How can a small protein grip a surface that is crowded with negative charge yet also exposes aromatic rings? The carboxylates must give up some of their water, while the rings offer nonpolar surface to cover. This was the problem posed by a DUF6575 domain-containing protein from Bacillus, the target of an 89-residue minibinder. All structures here were modeled, so every effect on binding is a prediction and none was measured.

Target sequence: MISIPIEEYLHTVTIHIFDFYDFPLFFITKSKEDKYYLHYFVEDVNKETDKWLFAEISNDERLQLVERKISTLTLLKNLLRNQRLYYLFANHVKEKLNLEQINQDSLNPDDFPENEYFVEYDYISNKKLG

Starting binder: LDFFERNGVRIGNEEAREAFEELVEELEELDSEEEARELLREFFRDNKELLRRADVDEIIRVMEAIHRAFGLRGSGNIAGYVRIVVRKR

Here is the predicted structure of the unmutated complex.
Amino acid sequence: MISIPIEEYLHTVTIHIFDFYDFPLFFITKSKEDKYYLHYFVEDVNKETDKWLFAEISNDERLQLVERKISTLTLLKNLLRNQRLYYLFANHVKEKLNLEQINQDSLNPDDFPENEYFVEYDYISNKKLG
Amino acid sequence: LDFFERNGVRIGNEEAREAFEELVEELEELDSEEEARELLREFFRDNKELLRRADVDEIIRVMEAIHRAFGLRGSGNIAGYVRIVVRKR
Repeated sequence: MISIPIEEYLHTVTIHIFDFYDFPLFFITKSKEDKYYLHYFVEDVNKETDKWLFAEISNDERLQLVERKISTLTLLKNLLRNQRLYYLFANHVKEKLNLEQINQDSLNPDDFPENEYFVEYDYISNKKLG
Repeated sequence: LDFFERNGVRIGNEEAREAFEELVEELEELDSEEEARELLREFFRDNKELLRRADVDEIIRVMEAIHRAFGLRGSGNIAGYVRIVVRKR
């Protein structure tokens, strides 16, 4: 996996929000070049910086998730296995972005969901999925 | 009389219960919704390992009671947030 270009990321549009609390916790953005980016909240690192699981995903992977054909956990495991999963460190208001590729040595396994959860709702379309 | 009894909630893990008691006391001193939400984020950040040892459904119920008591409207999926932060999703 190659680093995301900063300017491409900054001009993405959020097309799915699967979990929301004060801000999107689990969402997918789309670039002008029709690339899709998965964001899954892990934790606040400090007052200014959040930690995310992050990946460029294919349209097929996006559709599998939205159509409830694949769980969040299974998608994340597949991304990890294929060296396509990153930690994204981003601040809340400044859009500073730092990417760290995840492998078995850098993975904190507690950062993955424990269960095979299939997304149930999309806040962008206001529709129950499945 | 106390917050848990008034809201019909409990936390079986004593250390987590005490942490939530302190949180509620701090929230009572705040007048700003923004400060309250930042305090909640700090709470989960500072107590992550403790909260993982507690019952997630109990934490969710207490968080829902806190949101009601302190007027934290528009917060979306409180249960989803708690489950993601303590890795029970």

Each candidate carried substitutions in the binder and was compared with the parent, the best design up to that point.

The first candidate changed arginine 41 to lysine and isoleucine 78 to lysine, for a large predicted loss. In the parent, Arg41 in helix 3 lay against the target's Phe23 and formed salt bridges with its Asp44 and Asp50, while Ile78 in helix 5 covered the target's Tyr21. No reliable complex emerged. Lysine may bridge two carboxylates less well than arginine does, and it brings charge to a nonpolar contact at position 78.

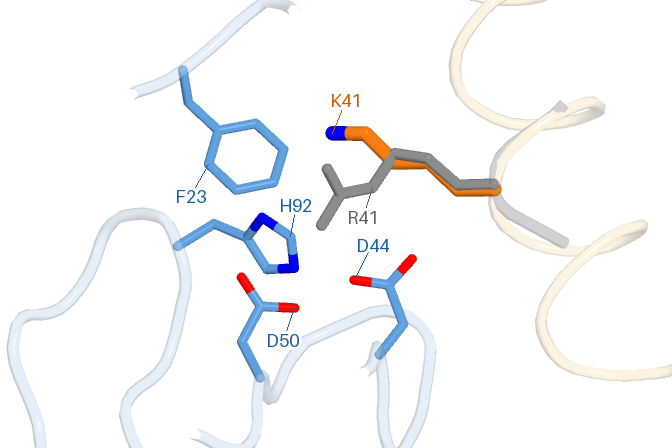
Arginine 41 to lysine, overlaid on the parent's pose near target Phe23, Asp44 and Asp50, with the old side chain gray, the new one orange and target residues blue. Dashes in these pictures mark polar contacts in a single prediction; some don't hold up in repeat predictions, and the text doesn't count them.

Changing glutamate 14 to arginine and aspartate 57 to glutamate was predicted to strengthen binding. These positions, in helices 2 and 4, had no persistent contact with the target before or after, so contacts did not explain the gain. A more positive net charge may have suited the acidic target. This candidate became the parent.

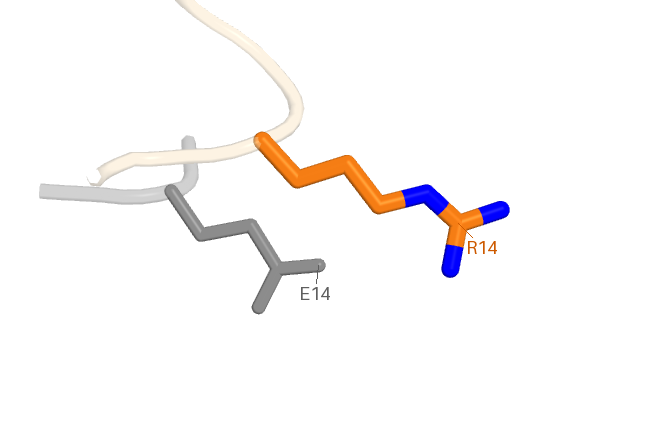
Glutamate 14 to arginine, with no target residue close enough to show.

Serine 75 to methionine with asparagine 77 to aspartate gave a predicted gain. In this binder loop, Met75 gave up serine's additional hydrogen bond to the target's Asp22 but kept the backbone one, and lay across both Tyr21 and Asp22. Asp77 kept a backbone bond to the target's Phe20, but replaced a hydrogen bond to its Asp19 with a close approach of like charges. The binder's Arg87 and Lys88 also gained backbone hydrogen bonds. Broader packing may have outweighed the repulsion. Both substitutions were carried forward into the new parent.

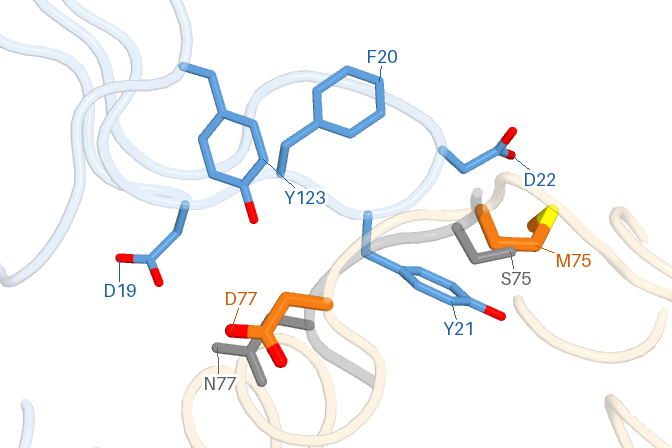
Serine 75 to methionine and asparagine 77 to aspartate beside target Asp19, Phe20, Tyr21 and Asp22.

Lysine 48 to proline and isoleucine 84 to valine were predicted to weaken binding sharply. Position 48 lost its salt bridge to the target's Glu43, and proline could also strain helix 3. Ile84 had nestled against the target's Asp19, Leu25 and Phe41, whereas the shorter valine only grazed Tyr40 and Phe41.

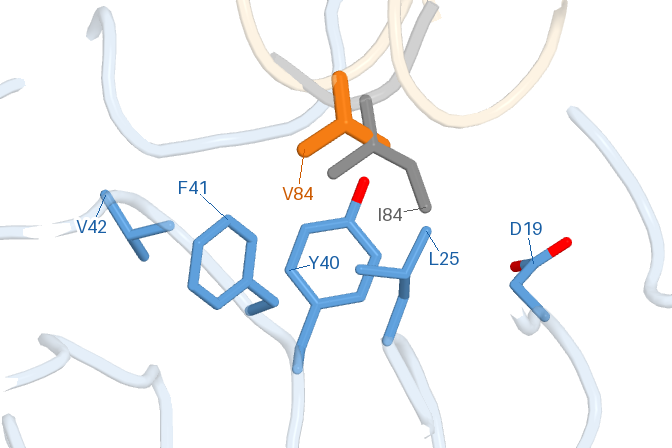
Isoleucine 84 to valine among target Asp19, Leu25, Tyr40 and Phe41.

The next candidate took lysine 48 to glutamine and arginine 52 to leucine, with a large predicted loss. Gln48 only brushed the target's Glu43. Leu52 made no lasting contact, whereas arginine had held the target's Asp110 by both side chain and backbone. Neutral residues probably left these acids without good partners.

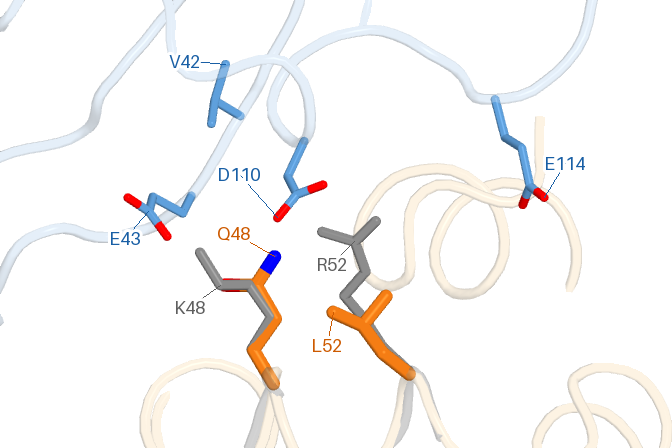
Lysine 48 to glutamine and arginine 52 to leucine near target Glu43 and Asp110.

With arginine 41 to glutamine and tyrosine 81 to asparagine, predicted binding fell steeply, and the binder's placement became uncertain. Glutamine could not reproduce the salt bridges to the target's Asp44 and Asp50. Asparagine was probably too small and polar to replace a ring that had rested on the target's Tyr21 and Leu25.

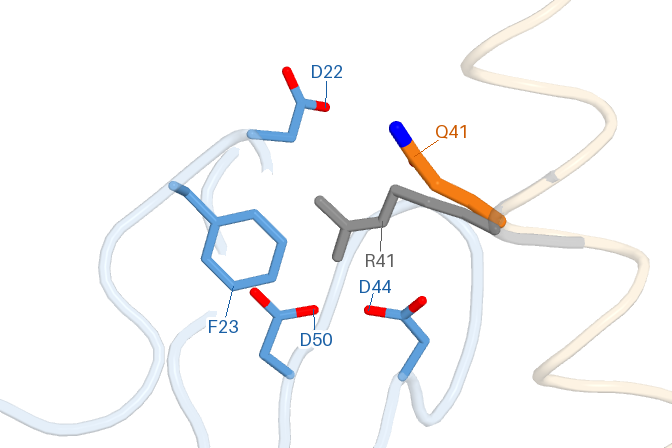
Arginine 41 to glutamine, overlaid on the parent's pose near target Phe23, Asp44 and Asp50.

Arginine 37 to glutamate plus arginine 87 to histidine produced a large predicted loss. Position 37, in helix 3, went from pairing with the target's Asp22 to facing it with the same charge. In the binder's tail, His87 still touched the target's Asp110 and Asp111, but lost the salt bridge to Asp111 and the bonds to the Val42 and Glu114 backbones. Histidine, shorter and mostly neutral, seemed unable to span this network.

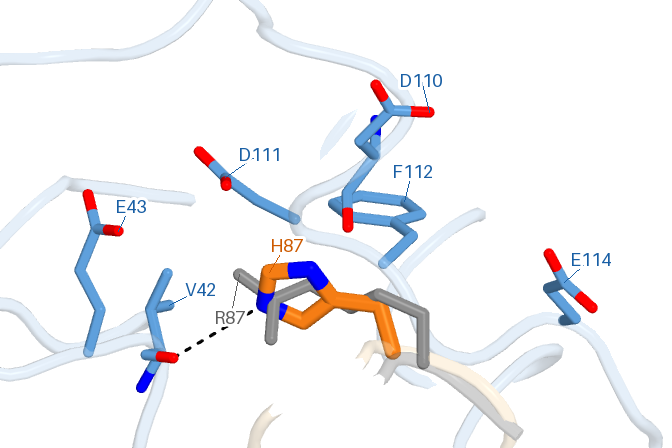
Arginine 87 to histidine near target Val42, Asp110, Asp111 and Glu114.

Changing arginine 37 to serine and arginine 89 to glutamate was predicted to weaken binding greatly. Ser37 offered the target's Asp22 a hydrogen bond in place of a salt bridge. The terminal Arg89 had paired with the target's Asp19, lain against and hydrogen-bonded to Tyr117, and bonded backbone to backbone with Asn115. Glu89 lost all of this and sat by the like-charged Asp110, suggesting that the tail had been dislodged.

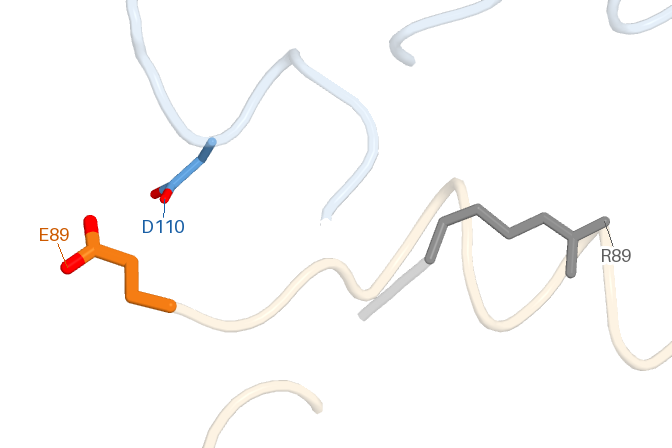
Arginine 89 to glutamate near target Asp110, with the parent overlaid on the new pose.

Arginine 37 to methionine and tyrosine 81 to tryptophan brought a large predicted loss. Met37 touched the target's Tyr21 and Asp22 but could form no salt bridge. Trp81 met the same Tyr21 and Leu25 as before, while the binder's Arg87 and Lys88 lost contacts. The missing charge, or a shift caused by the larger ring, could have been responsible.

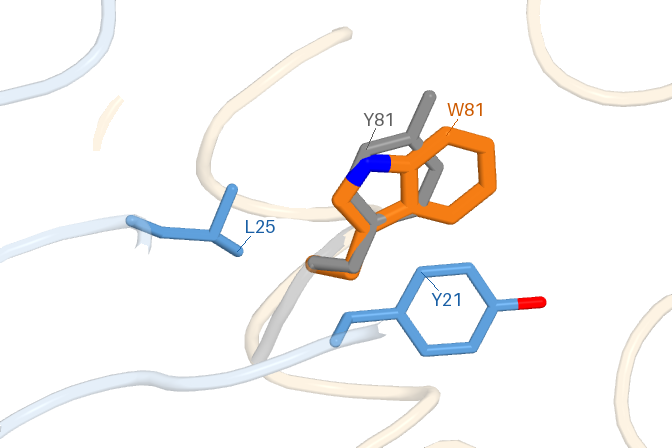
Tyrosine 81 to tryptophan against target Tyr21 and Leu25.

For glycine 76 to valine with aspartate 77 to alanine, the prediction was much weaker binding. Like glycine, Val76 only skimmed the target. Ala77 removed the repulsion with the target's Asp19 and touched its Phe20, but the backbone hydrogen bond to Phe20 disappeared. The loop's shape may have mattered more than relief of that repulsion.

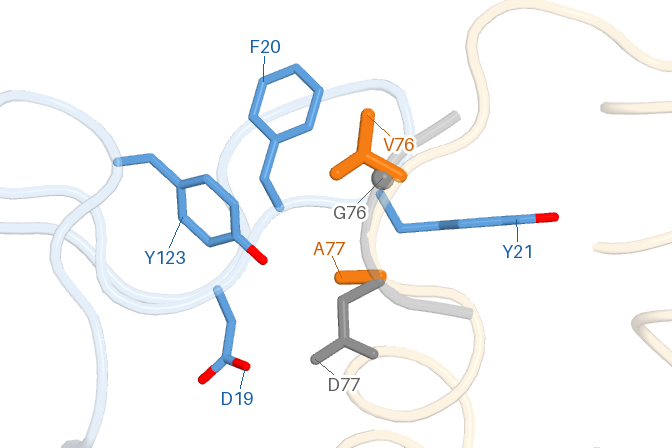
Glycine 76 to valine and aspartate 77 to alanine near target Asp19, Phe20 and Tyr21.

Aspartate 31 to glutamate and methionine 75 to serine gave a predicted loss. Position 31, in a loop, remained out of contact. Ser75 recovered its hydrogen bond to the target's Asp22 but no longer packed against that residue. This hinted that methionine had contributed to the earlier gain, although it was not changed alone.

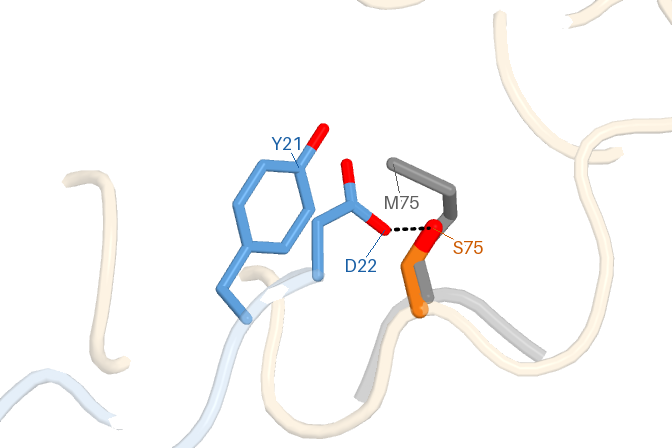
Methionine 75 to serine beside target Tyr21 and Asp22.

Aspartate 77 to phenylalanine together with arginine 89 to phenylalanine was predicted to weaken binding severely, and no dependable arrangement was found. A ring at 77 might have crowded the loop where it bonded to the target's Phe20. One at 89 might stack on the target's Tyr117, but could not pair with its Asp19.

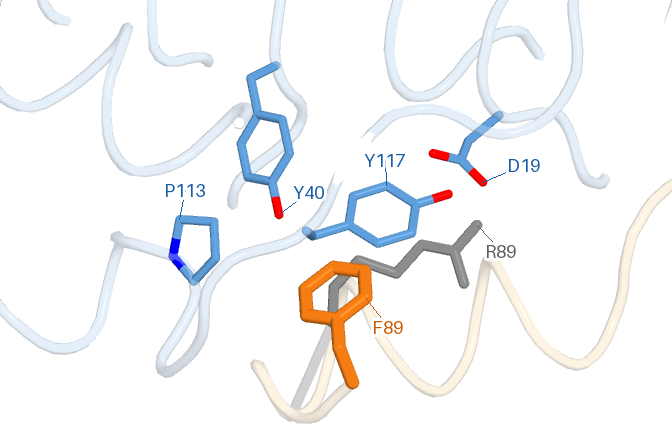
Arginine 89 to phenylalanine near target Asp19 and Tyr117.

Another candidate combined glycine 76 to leucine with arginine 89 to asparagine, for a large predicted loss. Its position on the target was unresolved. Leucine may have restricted a loop conformation open to glycine, and asparagine lacked the charge and length with which arginine had reached the target's Asp19.

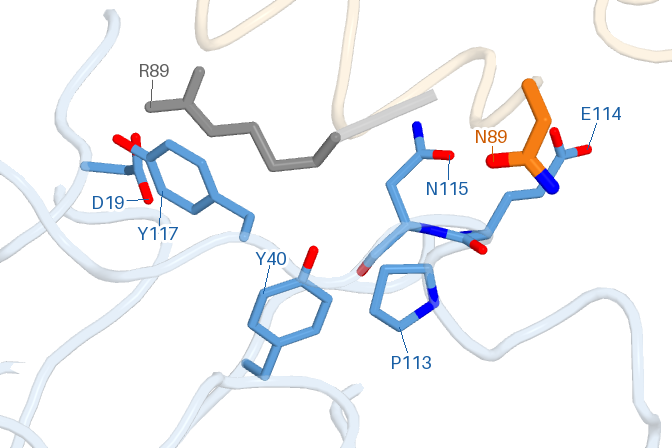
Arginine 89 to asparagine, overlaid on the parent's pose near target Asp19, Asn115 and Tyr117.

After arginine 52 to glutamate and arginine 89 to leucine, predicted binding was far weaker, with no trustworthy model of the complex. Glu52 would be expected to repel its former partner, the target's Asp110, and Leu89 had no charge to offer the target's Asp19.

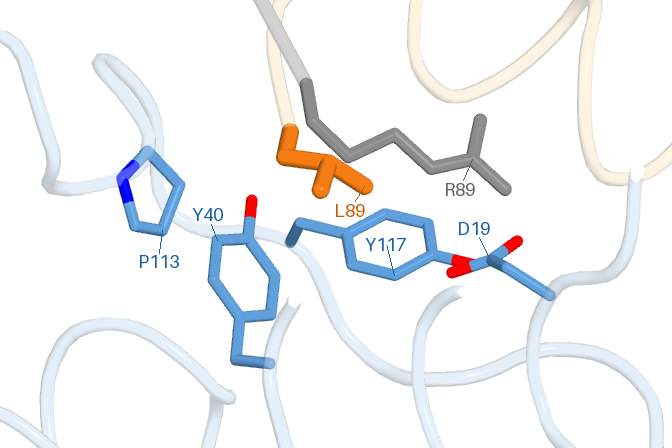
Arginine 89 to leucine near target Asp19 and Tyr117.

Arginine 41 to tyrosine and arginine 89 to asparagine led to a large predicted loss and an ill-defined complex. Tyrosine might still have met the target's Phe23, but together the substitutions removed the charges that had served its Asp19, Asp44 and Asp50.

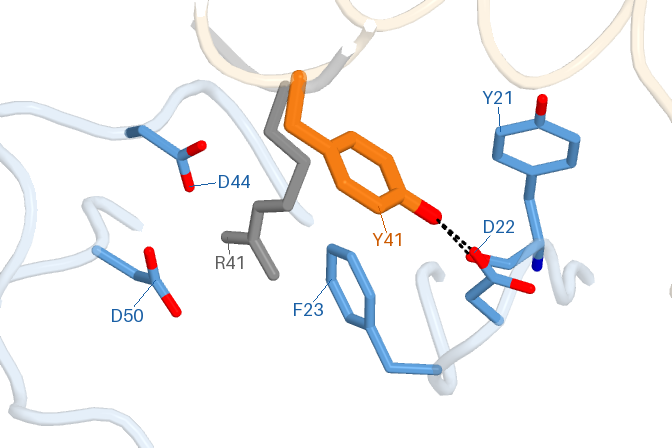
Arginine 41 to tyrosine near target Phe23, Asp44 and Asp50.

Glycine 76 to proline with lysine 88 to arginine was predicted to weaken binding substantially. Pro76 gained contacts with the target's Phe20 and Tyr123, and Arg88 formed a salt bridge with its Glu114. However, backbone hydrogen bonds were lost from binder positions 75, 87 and 88. The new side-chain contacts apparently did not compensate for poorer backbone alignment.

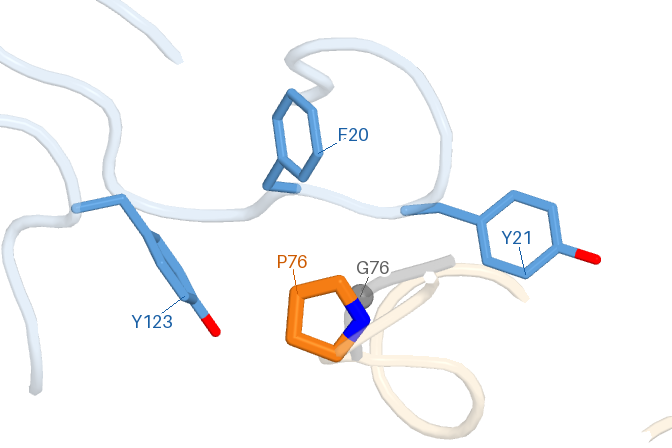
Glycine 76 to proline near target Phe20, Tyr21 and Tyr123.

Isoleucine 78 to leucine and arginine 89 to lysine resulted in a predicted loss. Leu78 still covered the target's Tyr21. Lys89 lost arginine's contacts and only brushed the target's Glu114, while the binder's Arg87 let go of the target's Val42. The loss was milder than with other replacements at 89, suggesting that charge helped but could not stand in for arginine's flat, hydrogen-bonding tip.

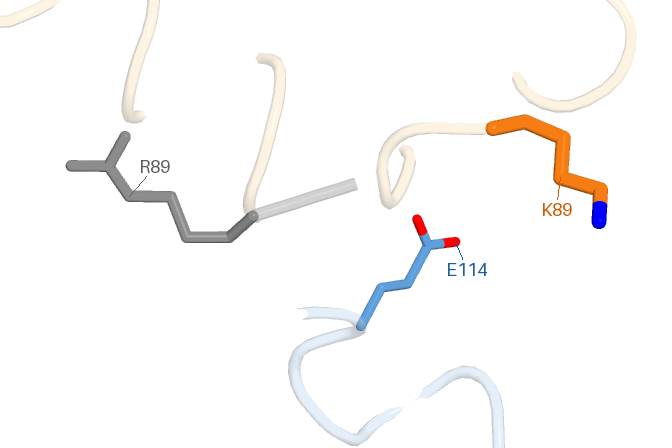
Arginine 89 to lysine near target Glu114, with the parent overlaid on the new pose.

Leucine 40 to phenylalanine and arginine 89 to isoleucine gave a large predicted loss. Position 40, in helix 3, stayed at the fringe of the target's Tyr21. Ile89 only grazed the target's Pro113 and Glu114, and the binder's Arg87 and Lys88 lost backbone bonds, pointing to a loosened tail as the likelier cause.

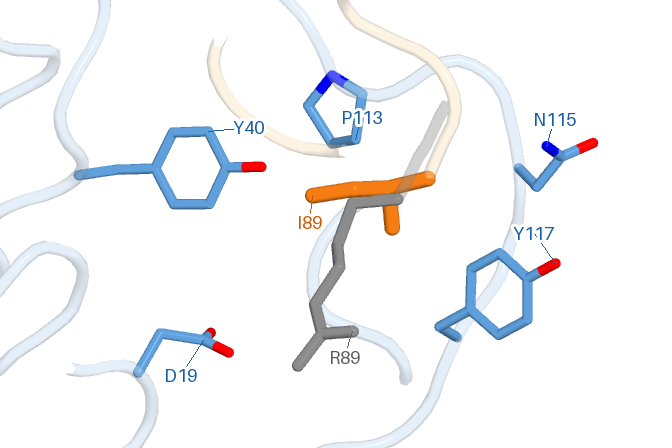
Arginine 89 to isoleucine near target Asp19, Pro113 and Tyr117.

Arginine 37 to glutamate with tyrosine 81 to glutamine was predicted to weaken binding markedly, leaving no well-defined binding mode. Glu37 would be expected to repel the target's Asp22, and glutamine offered no ring to cover its Tyr21 and Leu25.

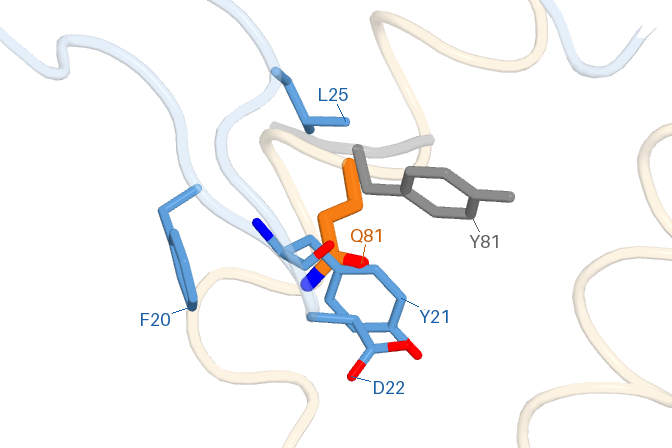
Tyrosine 81 to glutamine, overlaid on the parent's pose near target Tyr21 and Leu25.

The best design was therefore the third candidate, carrying Arg14, Glu57, Met75 and Asp77. Its interface was modeled with confidence and represented a large predicted gain over the start.

Final binder: LDFFERNGVRIGNREAREAFEELVEELEELDSEEEARELLREFFRDNKELLRRADVEEIIRVMEAIHRAFGLRGMGDIAGYVRIVVRKR

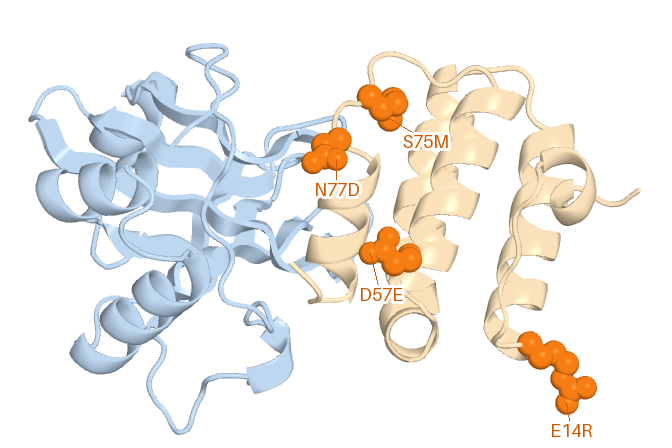
The final complex, with the target pale blue, the binder pale orange and the substituted side chains as orange spheres.

Because substitutions came in pairs, individual preferences remain inferences. The predictions favored positive side chains facing the target's acids: binder Arg37 at Asp22, Arg41 at Asp44 and Asp50, Lys48 at Glu43, Arg52 at Asp110, Arg87 at Asp111, and Arg89 at Asp19 and Tyr117. They favored binder Met75, Ile78 and Tyr81 around the target's Tyr21, and Ile84 against its Leu25 and Phe41. The binder's Arg45 and His67 also made contacts but were never varied. Keeping Gly76 and the backbone hydrogen bonds of its loop and of the tail was favored too. The predictions argued against neutralizing or reversing the interface's positive charges, swapping its arginines for lysine, shrinking its nonpolar contacts or making them polar, and adding side-chain contacts at the expense of backbone pairing.